Client: Which surface of the target does this binder cover? The target is a bacterial universal stress family protein, possibly one domain of it, and the binder is a 91-residue minibinder.
Target sequence: MEKSILVAISDSASSRAVLDCVETLFLNDKEVKITLCHIFRQPSASSELMGKKFTAKETKRREAILLDARARIVNWGGDPARIHTLLAAEPYPTVADGIIDQQKKYHYDIIVIGRKKMSKAEEFVMGDASVRLVRAIEDASILVVKTRQK
Starting binder: MSREEILKKIFGKDKYEVREVEIDGEKITIAEFESPGLYKIVFIASSKKGIRKAYELEEKIAEKFDPETGIYAYFVFPDGTIALLILKKKN

Predicted starting complex, target first:
Amino acid sequence: MEKSILVAISDSASSRAVLDCVETLFLNDKEVKITLCHIFRQPSASSELMGKKFTAKETKRREAILLDARARIVNWGGDPARIHTLLAAEPYPTVADGIIDQQKKYHYDIIVIGRKKMSKAEEFVMGDASVRLVRAIEDASILVVKTRQK
Amino acid sequence: MSREEILKKIFGKDKYEVREVEIDGEKITIAEFESPGLYKIVFIASSKKGIRKAYELEEKIAEKFDPETGIYAYFVFPDGTIALLILKKKN
């Protein structure tokens, strides 16, 4: 049975750990289809203030992030026919809301996300997307990836 | 998801060694695989206590088995089972 995997890609360095994990766990599995997804929170009010030129530029930049990630996976031996990209560009309240929306639309078997290190104060104020996603998504496995620093 | 299903997903057809340890009163299955260029270690806790508990266990596991840097991944299954993976690329 083919398994579909959604891999959340951010524009930060933490995405390297996510891609390394995906490469280690999934690239040798012929039954896996991978979708590299970036959530572009298009602020409805900001698009009016910043204009269509800024929005188009940001869209292109974020598409380039996804294409770079795909190229890196393919260069590591990933099958290009099994590696897809998805830019989800909507006025989502949070990145987590964007991921939840993709799961409703496409019903992935596994969702891979990165988790950056947060202090207890940061987590209290900002929340933790991994905790929210684990609670909200009941029809997929969630793989939360981080690097450990001493 | 059963421990066997988890291990099959993570290790595939690779041979691995399994043992059990107790950490903080919890029985944890450890499965290890080492090959040229790659080392995988998986800690399977049969726990429905949520992902915050898994984060706490990570600190204790790292103190006991591998305090160095690596990729830590938490595989959270729909039934609430959590597997902590420590992945190291060698070379």
């Amino acid at each position: 049975m083919e398994k579909s995997i959604l891999v959340a890609i951010s524009d930060s360095a933490s995405s390297r750990a996510v891609l390394d994990c995906v490469e280690t766990l999934f690239l040798n599995d012929k039954e896996v289809k991978i979708t590299l997804c970036h959530i572009f929170r298009q602020p409805s009010a900001s698009s009016e203030l910043m204009g269509k030129k800024f929005t188009a530029k940001e869209t292109k930049r974020r598409e380039a992030i996804l294409l770079d990630a795909r190229a890196r996976i393919v260069n590591w031996g990933g099958d290009p026919a099994r590696i897809h990209t998805l830019l989800a560009a909507e006025p989502y309240p949070t990145v987590a809301d964007g991921i939840i929306d993709q799961q409703k639309k496409y019903h992935y078997d596994i969702i891979v996300i990165g988790r950056k290190k947060m202090s207890k104060a940061e987590e209290f104020v900002m929340g933790d997307a991994s905790v929210r996603l684990v609670r909200a998504i009941e029809d997929a496995s969630i793989l939360v990836v981080k690097t450990r620093q001493k | 998801m059963s421990r066997e299903e988890i291990l099959k997903k993570i290790f595939g057809k690779d041979k691995y060694e399994v043992r059990e340890v107790e950490i903080d009163g919890e029985k944890i299955t450890i499965a290890e695989f080492e090959s040229p260029g790659l080392y995988k270690i998986v800690f399977i806790a049969s726990s429905k206590k949520g992902i915050r508990k898994a984060y706490e266990l990570e600190e204790k596991i790292a103190e006991k088995f591998d305090p160095e840097t690596g990729i830590y991944a938490y595989f959270v299954f729909p039934d609430g089972t959590i597997a902590l993976l420590i992945l190291k690329k060698k070379n």

Consultant: It covers a mostly greasy face: an exposed strand, target I142 to K146, flanked by helix residues such as C21, T24 and L25 on one side and F124 to V134 on the other. Charged residues, including E23, E123 and R148, dot the rim. The binder's strand 4 lies along that strand, with backbone hydrogen bonds from Y72, Y74 and V76 to K146, V144 and I142. Its strand 5 places L87 against C21, T24 and L25, and K89 pairs with E23. In helix 2, R52 pairs with E123, and E58 with K146 and R148. All of this, poses and verdicts alike, comes from structure prediction; nothing here has been measured.

Client: The starting design is the current lead. Does the Y72A/F77Y/L87M version have improved binding to the target?

Consultant: No, predicted binding declines, and the lead stays. In strand 4, A72 keeps the backbone bond to K146 but loses Y72's contact with R148, while Y77 rests more firmly on S141. In strand 5, M87 holds the same three neighbors as L87. The pose also shifts, and L38 and I51 let go of T24 and V131. Losing the bulky ring at 72 may contribute, though the step doesn't isolate it.

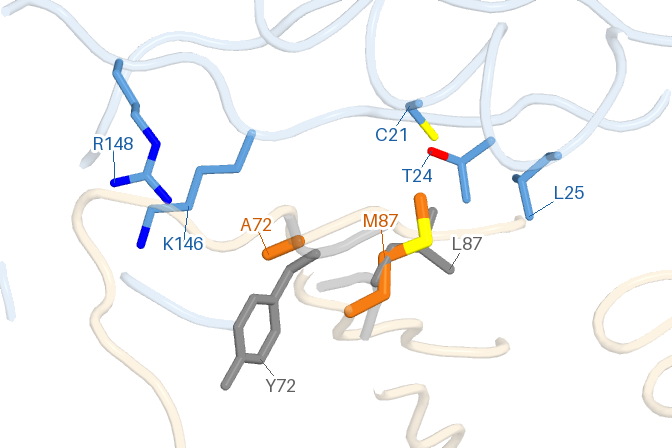
Y72A and L87M beside target C21, T24, L25, K146 and R148, with the old side chains gray, the new ones orange and the target residues blue. In every panel, a dashed line is a polar contact in that particular model; some don't hold up in repeat predictions, and the text doesn't count them.

Client: From the same lead, does K40F/E58G/F75W/F77Y raise binding?

Consultant: It doesn't; it lowers it by a wide margin, on the model's estimate. The lead is unchanged. No reliable pose emerges, so the new contacts can't be read. What is at stake is clearer: E58 in helix 2 pairs with K146 and R148, and F75 in strand 4 covers L143, whereas K40 and F77 have only marginal contacts. E58G removes a charge that suits those basic residues, a plausible part of the loss.

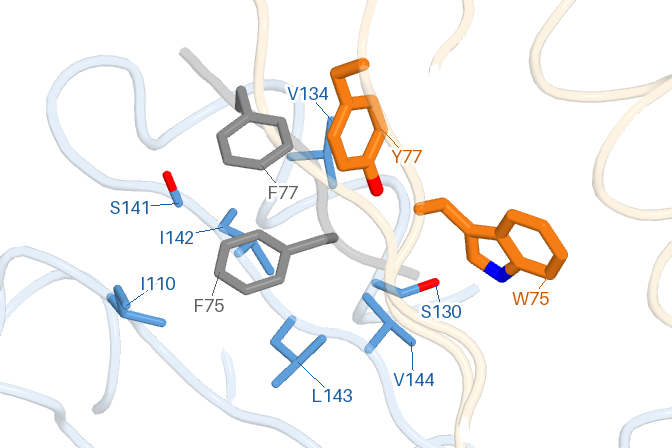
F75W and F77Y, laid onto the earlier design's pose, near target I110, S130, V134, S141, I142, L143 and V144.

Client: True or false: relative to the current lead, R52Y/F75S/P78K would favor binding.

Consultant: False; it is predicted to disfavor binding strongly, so the lead stands. Again the model settles on no dependable pose. In the lead, R52 in helix 2 pairs with E123 and touches V131, F75 covers L143, and P78, in the loop after strand 4, sits on A140 and S141. A small polar serine is probably a poor stand-in for phenylalanine against L143, but three substitutions change together.

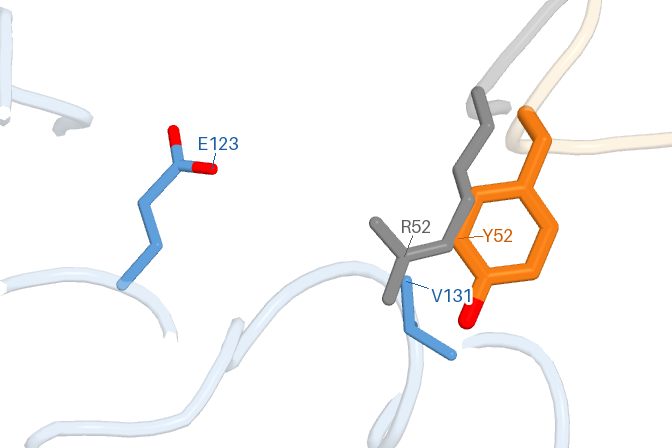
R52Y near target E123 and V131.

Client: Does Y74F/F77K/P78K strengthen, weaken or preserve binding?

Consultant: Weakens, by this estimate, and severely; the lead holds. F74, mid-strand 4, keeps its backbone bond to V144, but its ring moves from V144 and K146 to V125. K77 hovers near V134 and S141. K78 gains a salt bridge with E138, and K9 gains one with D29, while Y55 loses its hydrogen bond to R115. The new charge pairs evidently don't rescue the design; a lysine near greasy V134 may be one cost.

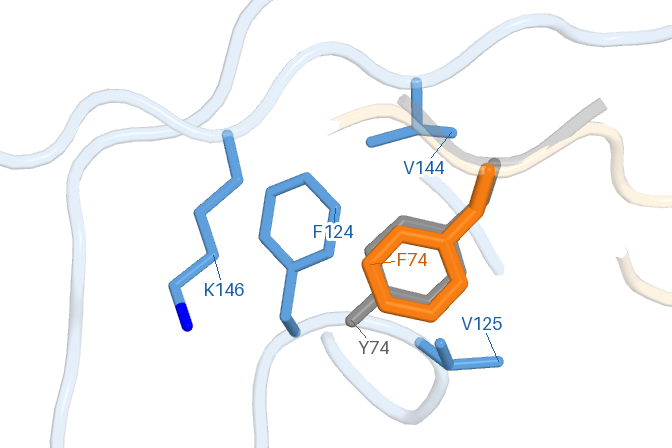
Y74F near target F124, V125, V144 and K146.

Client: Next, E68K/V76I. Is binding improved over the current lead?

Consultant: Yes, predicted binding improves, and both substitutions carry forward. In strand 4, I76 keeps V76's contact with V134 and its backbone bond to I142, and adds side-chain contact with I142. Its extra greasy bulk plausibly helps. K68, in the loop before strand 4, stays only loosely near R148, a like charge, so its contacts offer no reason for a gain. The backbone bond between G70 and R148 is lost.

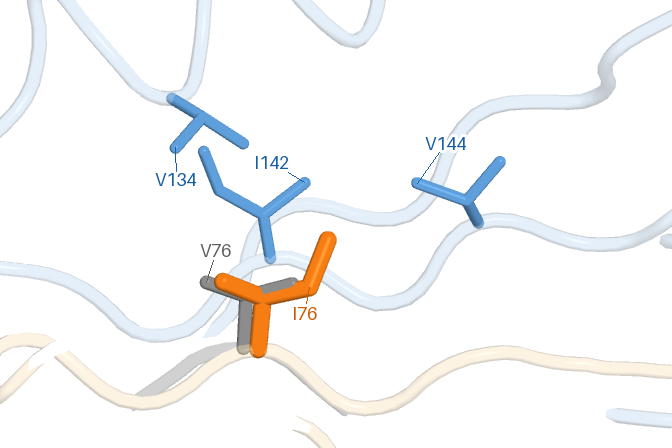
V76I near target V134, I142 and V144.

Client: From that new lead, does K9R/Y72W/L85I raise binding?

Consultant: It does, according to the prediction, and all three substitutions join the lead. K9, in helix 1, has little more than a loose approach to K3. R9 pairs with D29, hydrogen-bonds the backbone of L25 and lies against L25 and F26. W72 keeps the backbone bond to K146 and adds side-chain contact there. I85, in strand 5, loses L85's slight contacts with L25 and L143. The pose shifts and R52 gives up E123, so credit stays shared, though R9's pairing with an acid is a likely contributor.

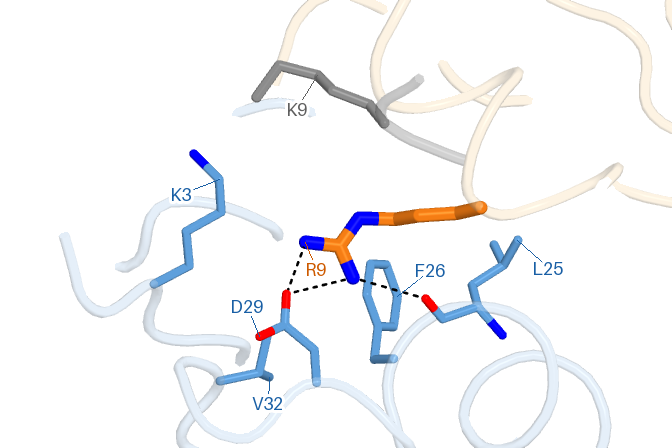
K9R near target K3, L25, F26, D29 and V32, with the old binder laid onto the new pose.

Client: True or false: K48R/F77M/P78F/I82K would favor binding over the current lead.

Consultant: False; the model expects much weaker binding, and the lead is kept. It gives no trustworthy pose. K48 in helix 2 rests on V125, P78 sits on S141, and F77 only grazes S141. I82, in strand 5, has no steady target contact, so if I82K does harm, it may be by placing a charge where the binder itself prefers a greasy residue. The contacts can't settle it.

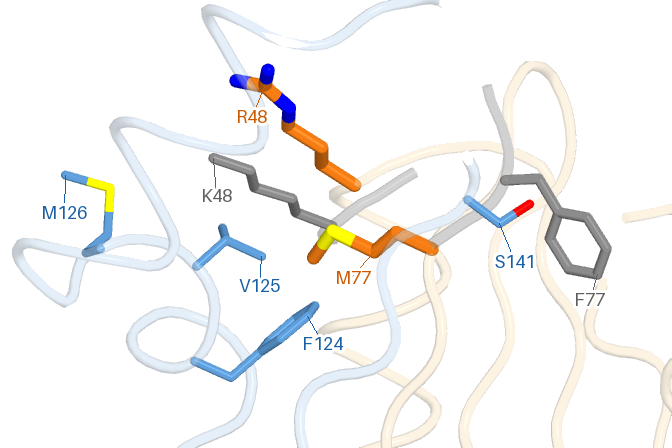
K48R and F77M, laid onto the earlier design's pose, near target F124, V125, M126 and S141.

Client: What is the best estimate for E58F/G70A/I76V/I85L: stronger, weaker or preserved binding?

Consultant: Stronger, by this estimate, and the four substitutions enter the lead, two of them restoring V76 and L85. The local contacts don't explain it well. E58 has no steady target contact in this lead, and neither does F58. A70 comes only loosely near R148. V76 keeps V134 and the backbone bond to I142 but loses side-chain contact with F124 and I142; L85 regains slight contact with L25 and L143. Elsewhere, R9 leaves the L25 backbone for I110 and S141, and I71 reaches D20.

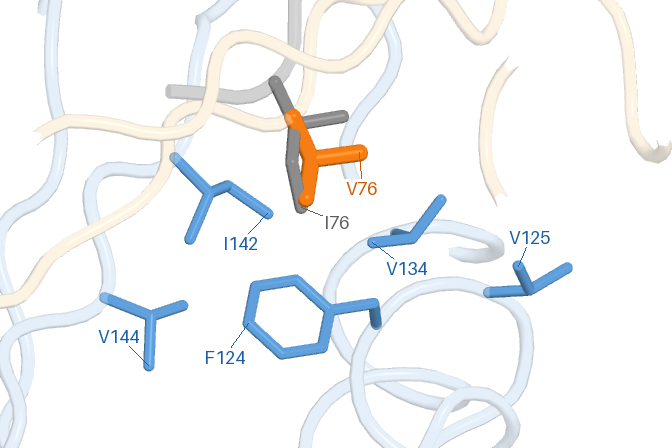
I76V near target F124, V125, V134, I142 and V144.

Client: Against this lead, does Y55P/F58H/W72M/L84P improve binding?

Consultant: No, predicted binding drops sharply, and the lead remains. No credible pose is found. Y55, in helix 2, hydrogen-bonds the backbone of S119 and covers K120, A121 and F124; L84, in strand 5, also meets F124; W72 lies on K146. Proline fits poorly inside helices and strands, so Y55P and L84P are likely culprits, though the step doesn't separate them from the others.

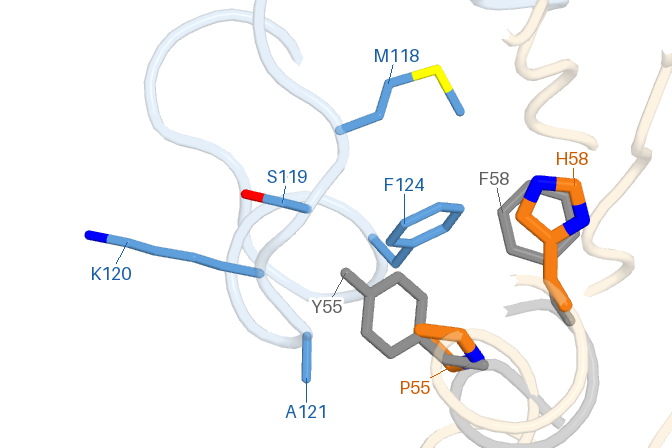
Y55P and F58H, laid onto the earlier design's pose, near target M118, S119, K120, A121 and F124.

Client: Does F77I/L85Q raise binding?

Consultant: It doesn't; predicted binding is flat, and the lead is retained. I77, late in strand 4, has a looser hold on S141 than F77. Q85 keeps the same slight contacts with L25 and L143 as L85. R9 swings from I110 and S141 back to L25. Both positions sit at the margin of the contact, which probably explains the tolerance.

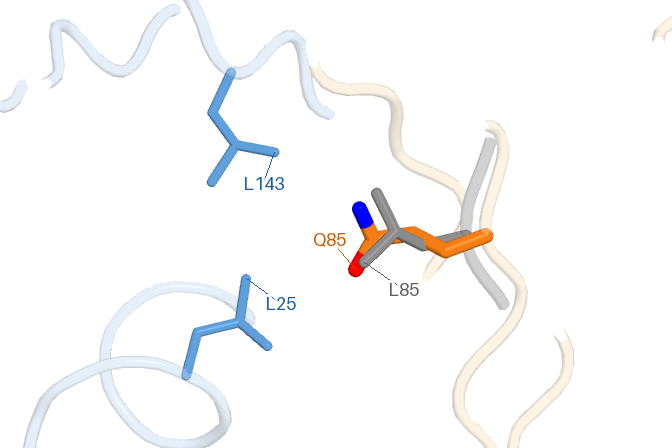
L85Q near target L25 and L143.

Client: True or false: A73M/K89R would favor binding over the current lead.

Consultant: False; it is predicted to disfavor binding heavily, so the lead stays. A73, mid-strand 4, touches V145. M73 touches C21, L143 and V145, which is more contact with a worse result. At the end of strand 5, R89 loses K89's salt bridge with E23 and only grazes T24. A larger side chain may crowd position 73, but the lost pairing could matter too.

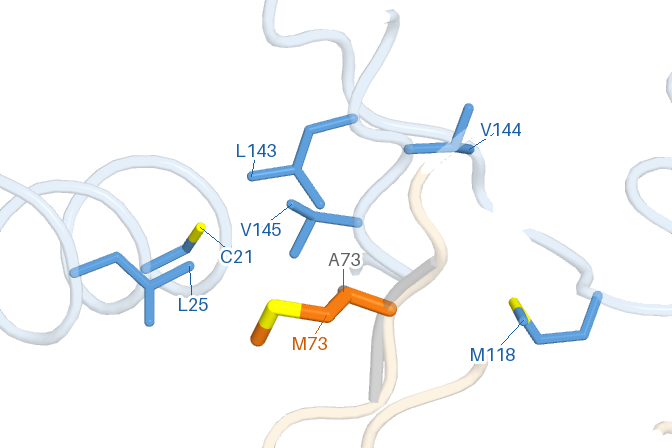
A73M near target C21, L25, M118, L143, V144 and V145.

Client: Does K68R/F75G/F77L/K89R strengthen, weaken or preserve binding?

Consultant: Weakens, by this estimate, leaving the lead in place. R68 keeps the backbone hydrogen bond to R148. G75 gives up F75's cover of L25 and most of its contact with L143, L77 loosens from S141, and R89 again loses E23. Removing a whole aromatic side chain from a greasy patch is the likeliest cost, without being isolated.

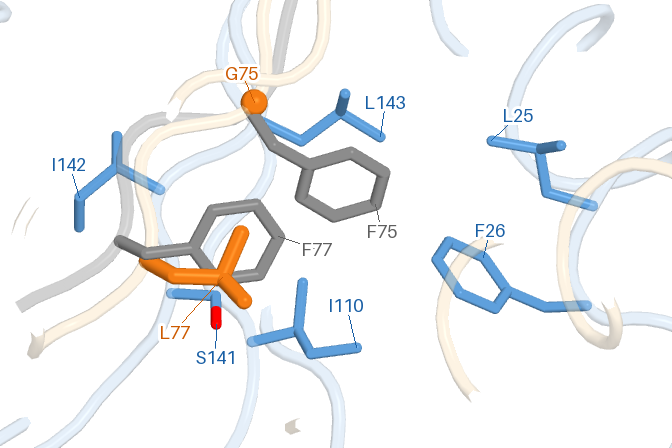
F75G and F77L near target L25, F26, I110, S141, I142 and L143.

Client: And P67Q/V76D: is binding improved?

Consultant: No, predicted binding is on a par, and the lead is unchanged. Q67, in the loop before strand 4, gains a hydrogen bond and side-chain contact with K146, plus a backbone bond to R148. D76 still touches V134 and keeps the backbone bond to I142. An acid beside V134 should be unfavorable, so the gains at 67 may offset it.

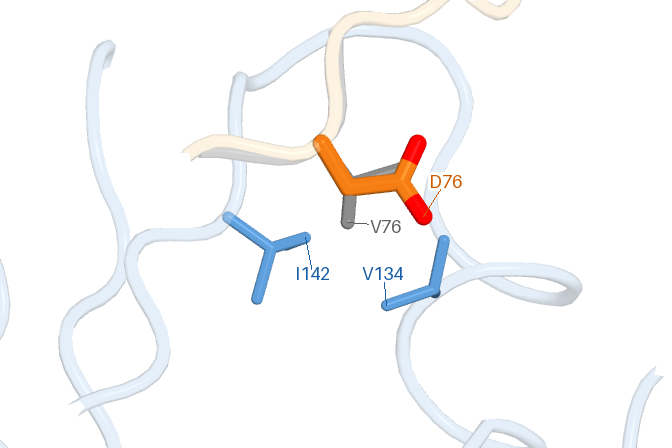
V76D near target V134 and I142.

Client: Does R9S/F75H/F77N raise binding?

Consultant: It doesn't; the prediction is a large loss, and the lead stands. S9 gives up the bond to S141 and retains only faint contacts with L25, F26 and I110. H75 gains a hydrogen bond to S141 and keeps L143 but loses L25, and N77 loosens from S141. Smaller or more polar side chains at all three positions probably suit this greasy surface less well.

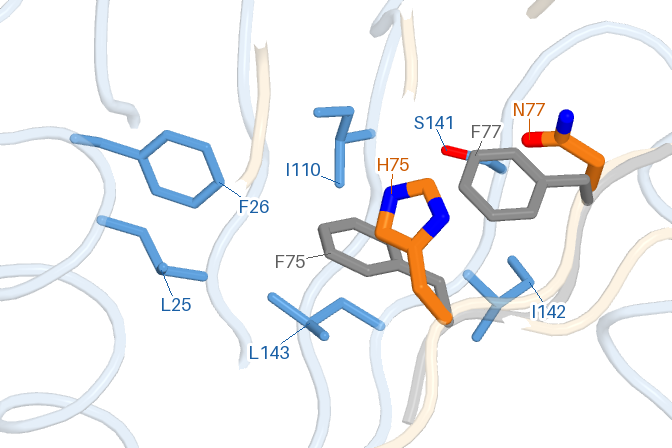
F75H and F77N near target L25, F26, I110, S141, I142 and L143.

Client: True or false: I71L/P78K/I82L/L87Q would favor binding.

Consultant: False; much weaker binding is predicted, with no change of lead. L71, in strand 4, keeps C21 but loses D20. K78 trades E138 for D139 while staying on A140. L82 only grazes V125. Q87 loses L25 and retains a faint touch on T24; a polar side chain there is a reasonable suspect. R9 does gain D29, evidently not enough to compensate.

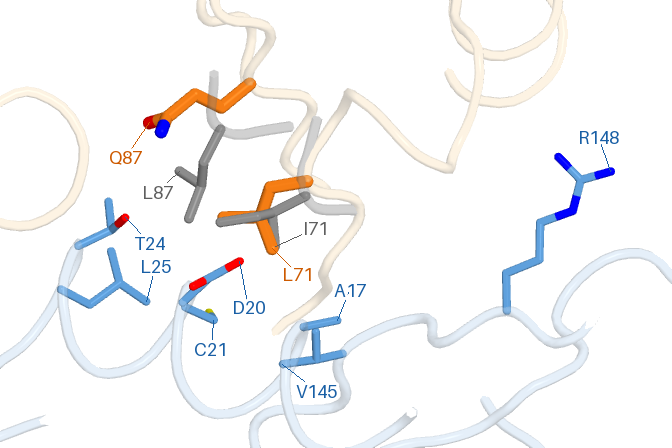
I71L and L87Q near target A17, D20, C21, T24, L25, V145 and R148.

Client: What is the estimate for A73L/I82F?

Consultant: Weaker binding, by a large margin on this estimate, so the lead holds. L73 reaches C21 and L143 as well as V145, yet the pose shifts, R9 loses I110 and S141, and K68 loses its backbone bond to R148. F82 has no steady target contact, as with I82. Crowding by the larger side chain at 73 is a fair inference.

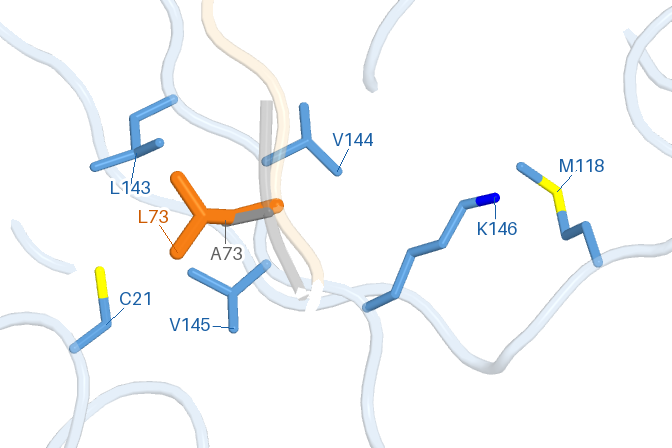
A73L near target C21, M118, L143, V144, V145 and K146.

Client: Against the same lead, does K40V/F75V/V76L have improved binding?

Consultant: No, predicted binding declines, and the lead is kept. V75 holds L143 but loses L25. L76 keeps the backbone bond to I142 but loses V134. V40, in strand 3, drops K40's faint contacts with T24 and L25. The smaller side chain at 75 probably covers less of the greasy patch.

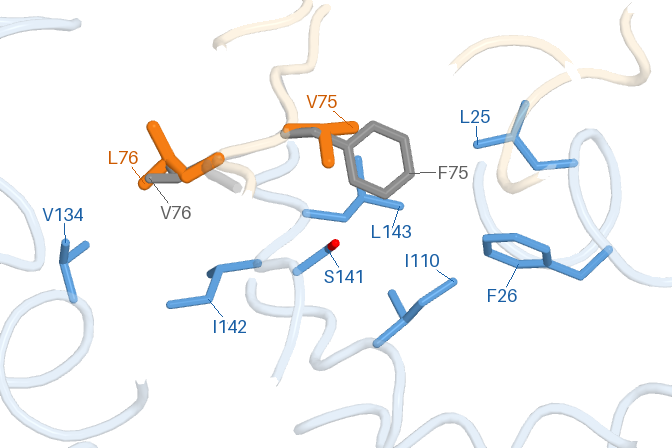
V76L and F75V near target L25, F26, I110, V134, S141, I142 and L143.

Client: Which design is best overall, and how does it differ from the start?

Consultant: The best is the lead set by E58F/G70A/I76V/I85L. It carries K9R/E58F/E68K/G70A/Y72W relative to the start, and its predicted binding is far better.
Final binder: MSREEILKRIFGKDKYEVREVEIDGEKITIAEFESPGLYKIVFIASSKKGIRKAYELFEKIAEKFDPKTAIWAYFVFPDGTIALLILKKKN

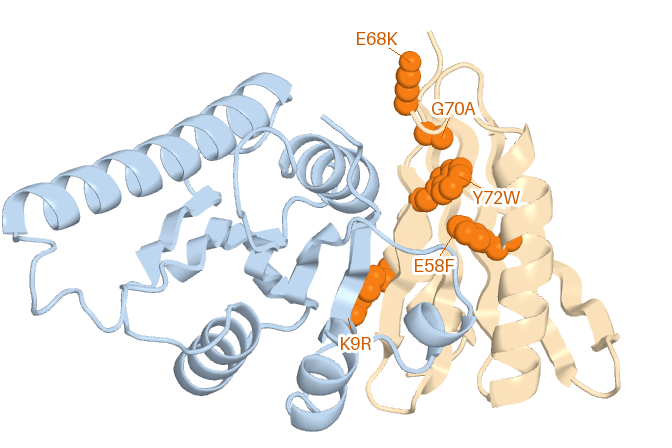
The whole final complex, target pale blue and binder pale orange, with the side chains that differ from the start as orange spheres.

Client: What, then, does this target want from a binder?

Consultant: The predictions favor a strand paired along I142 to K146, with side chains chosen position by position. Position 73 should stay small: methionine and leucine both coincide with large losses despite added contacts. Position 75 favors phenylalanine over L25 and L143; tryptophan, serine, glycine, histidine and valine all appear in losing combinations, though never alone. Position 72 favors an aromatic on K146, and 87 a leucine against T24 and L25. At 76, valine or isoleucine fits beside V134, while aspartate is tolerated alongside P67Q.

At the rim, arginine at 9 looks useful, though its partners change between poses, and lysine at 89 suits E23 better than arginine does. Positions 77 and 85 have some latitude, since F77I/L85Q is level. The things to avoid are bulk at 73, polar replacements at 75 and 87, and prolines within helix 2 or strand 5. Most substitutions were tried in company, so these are leanings to test one at a time.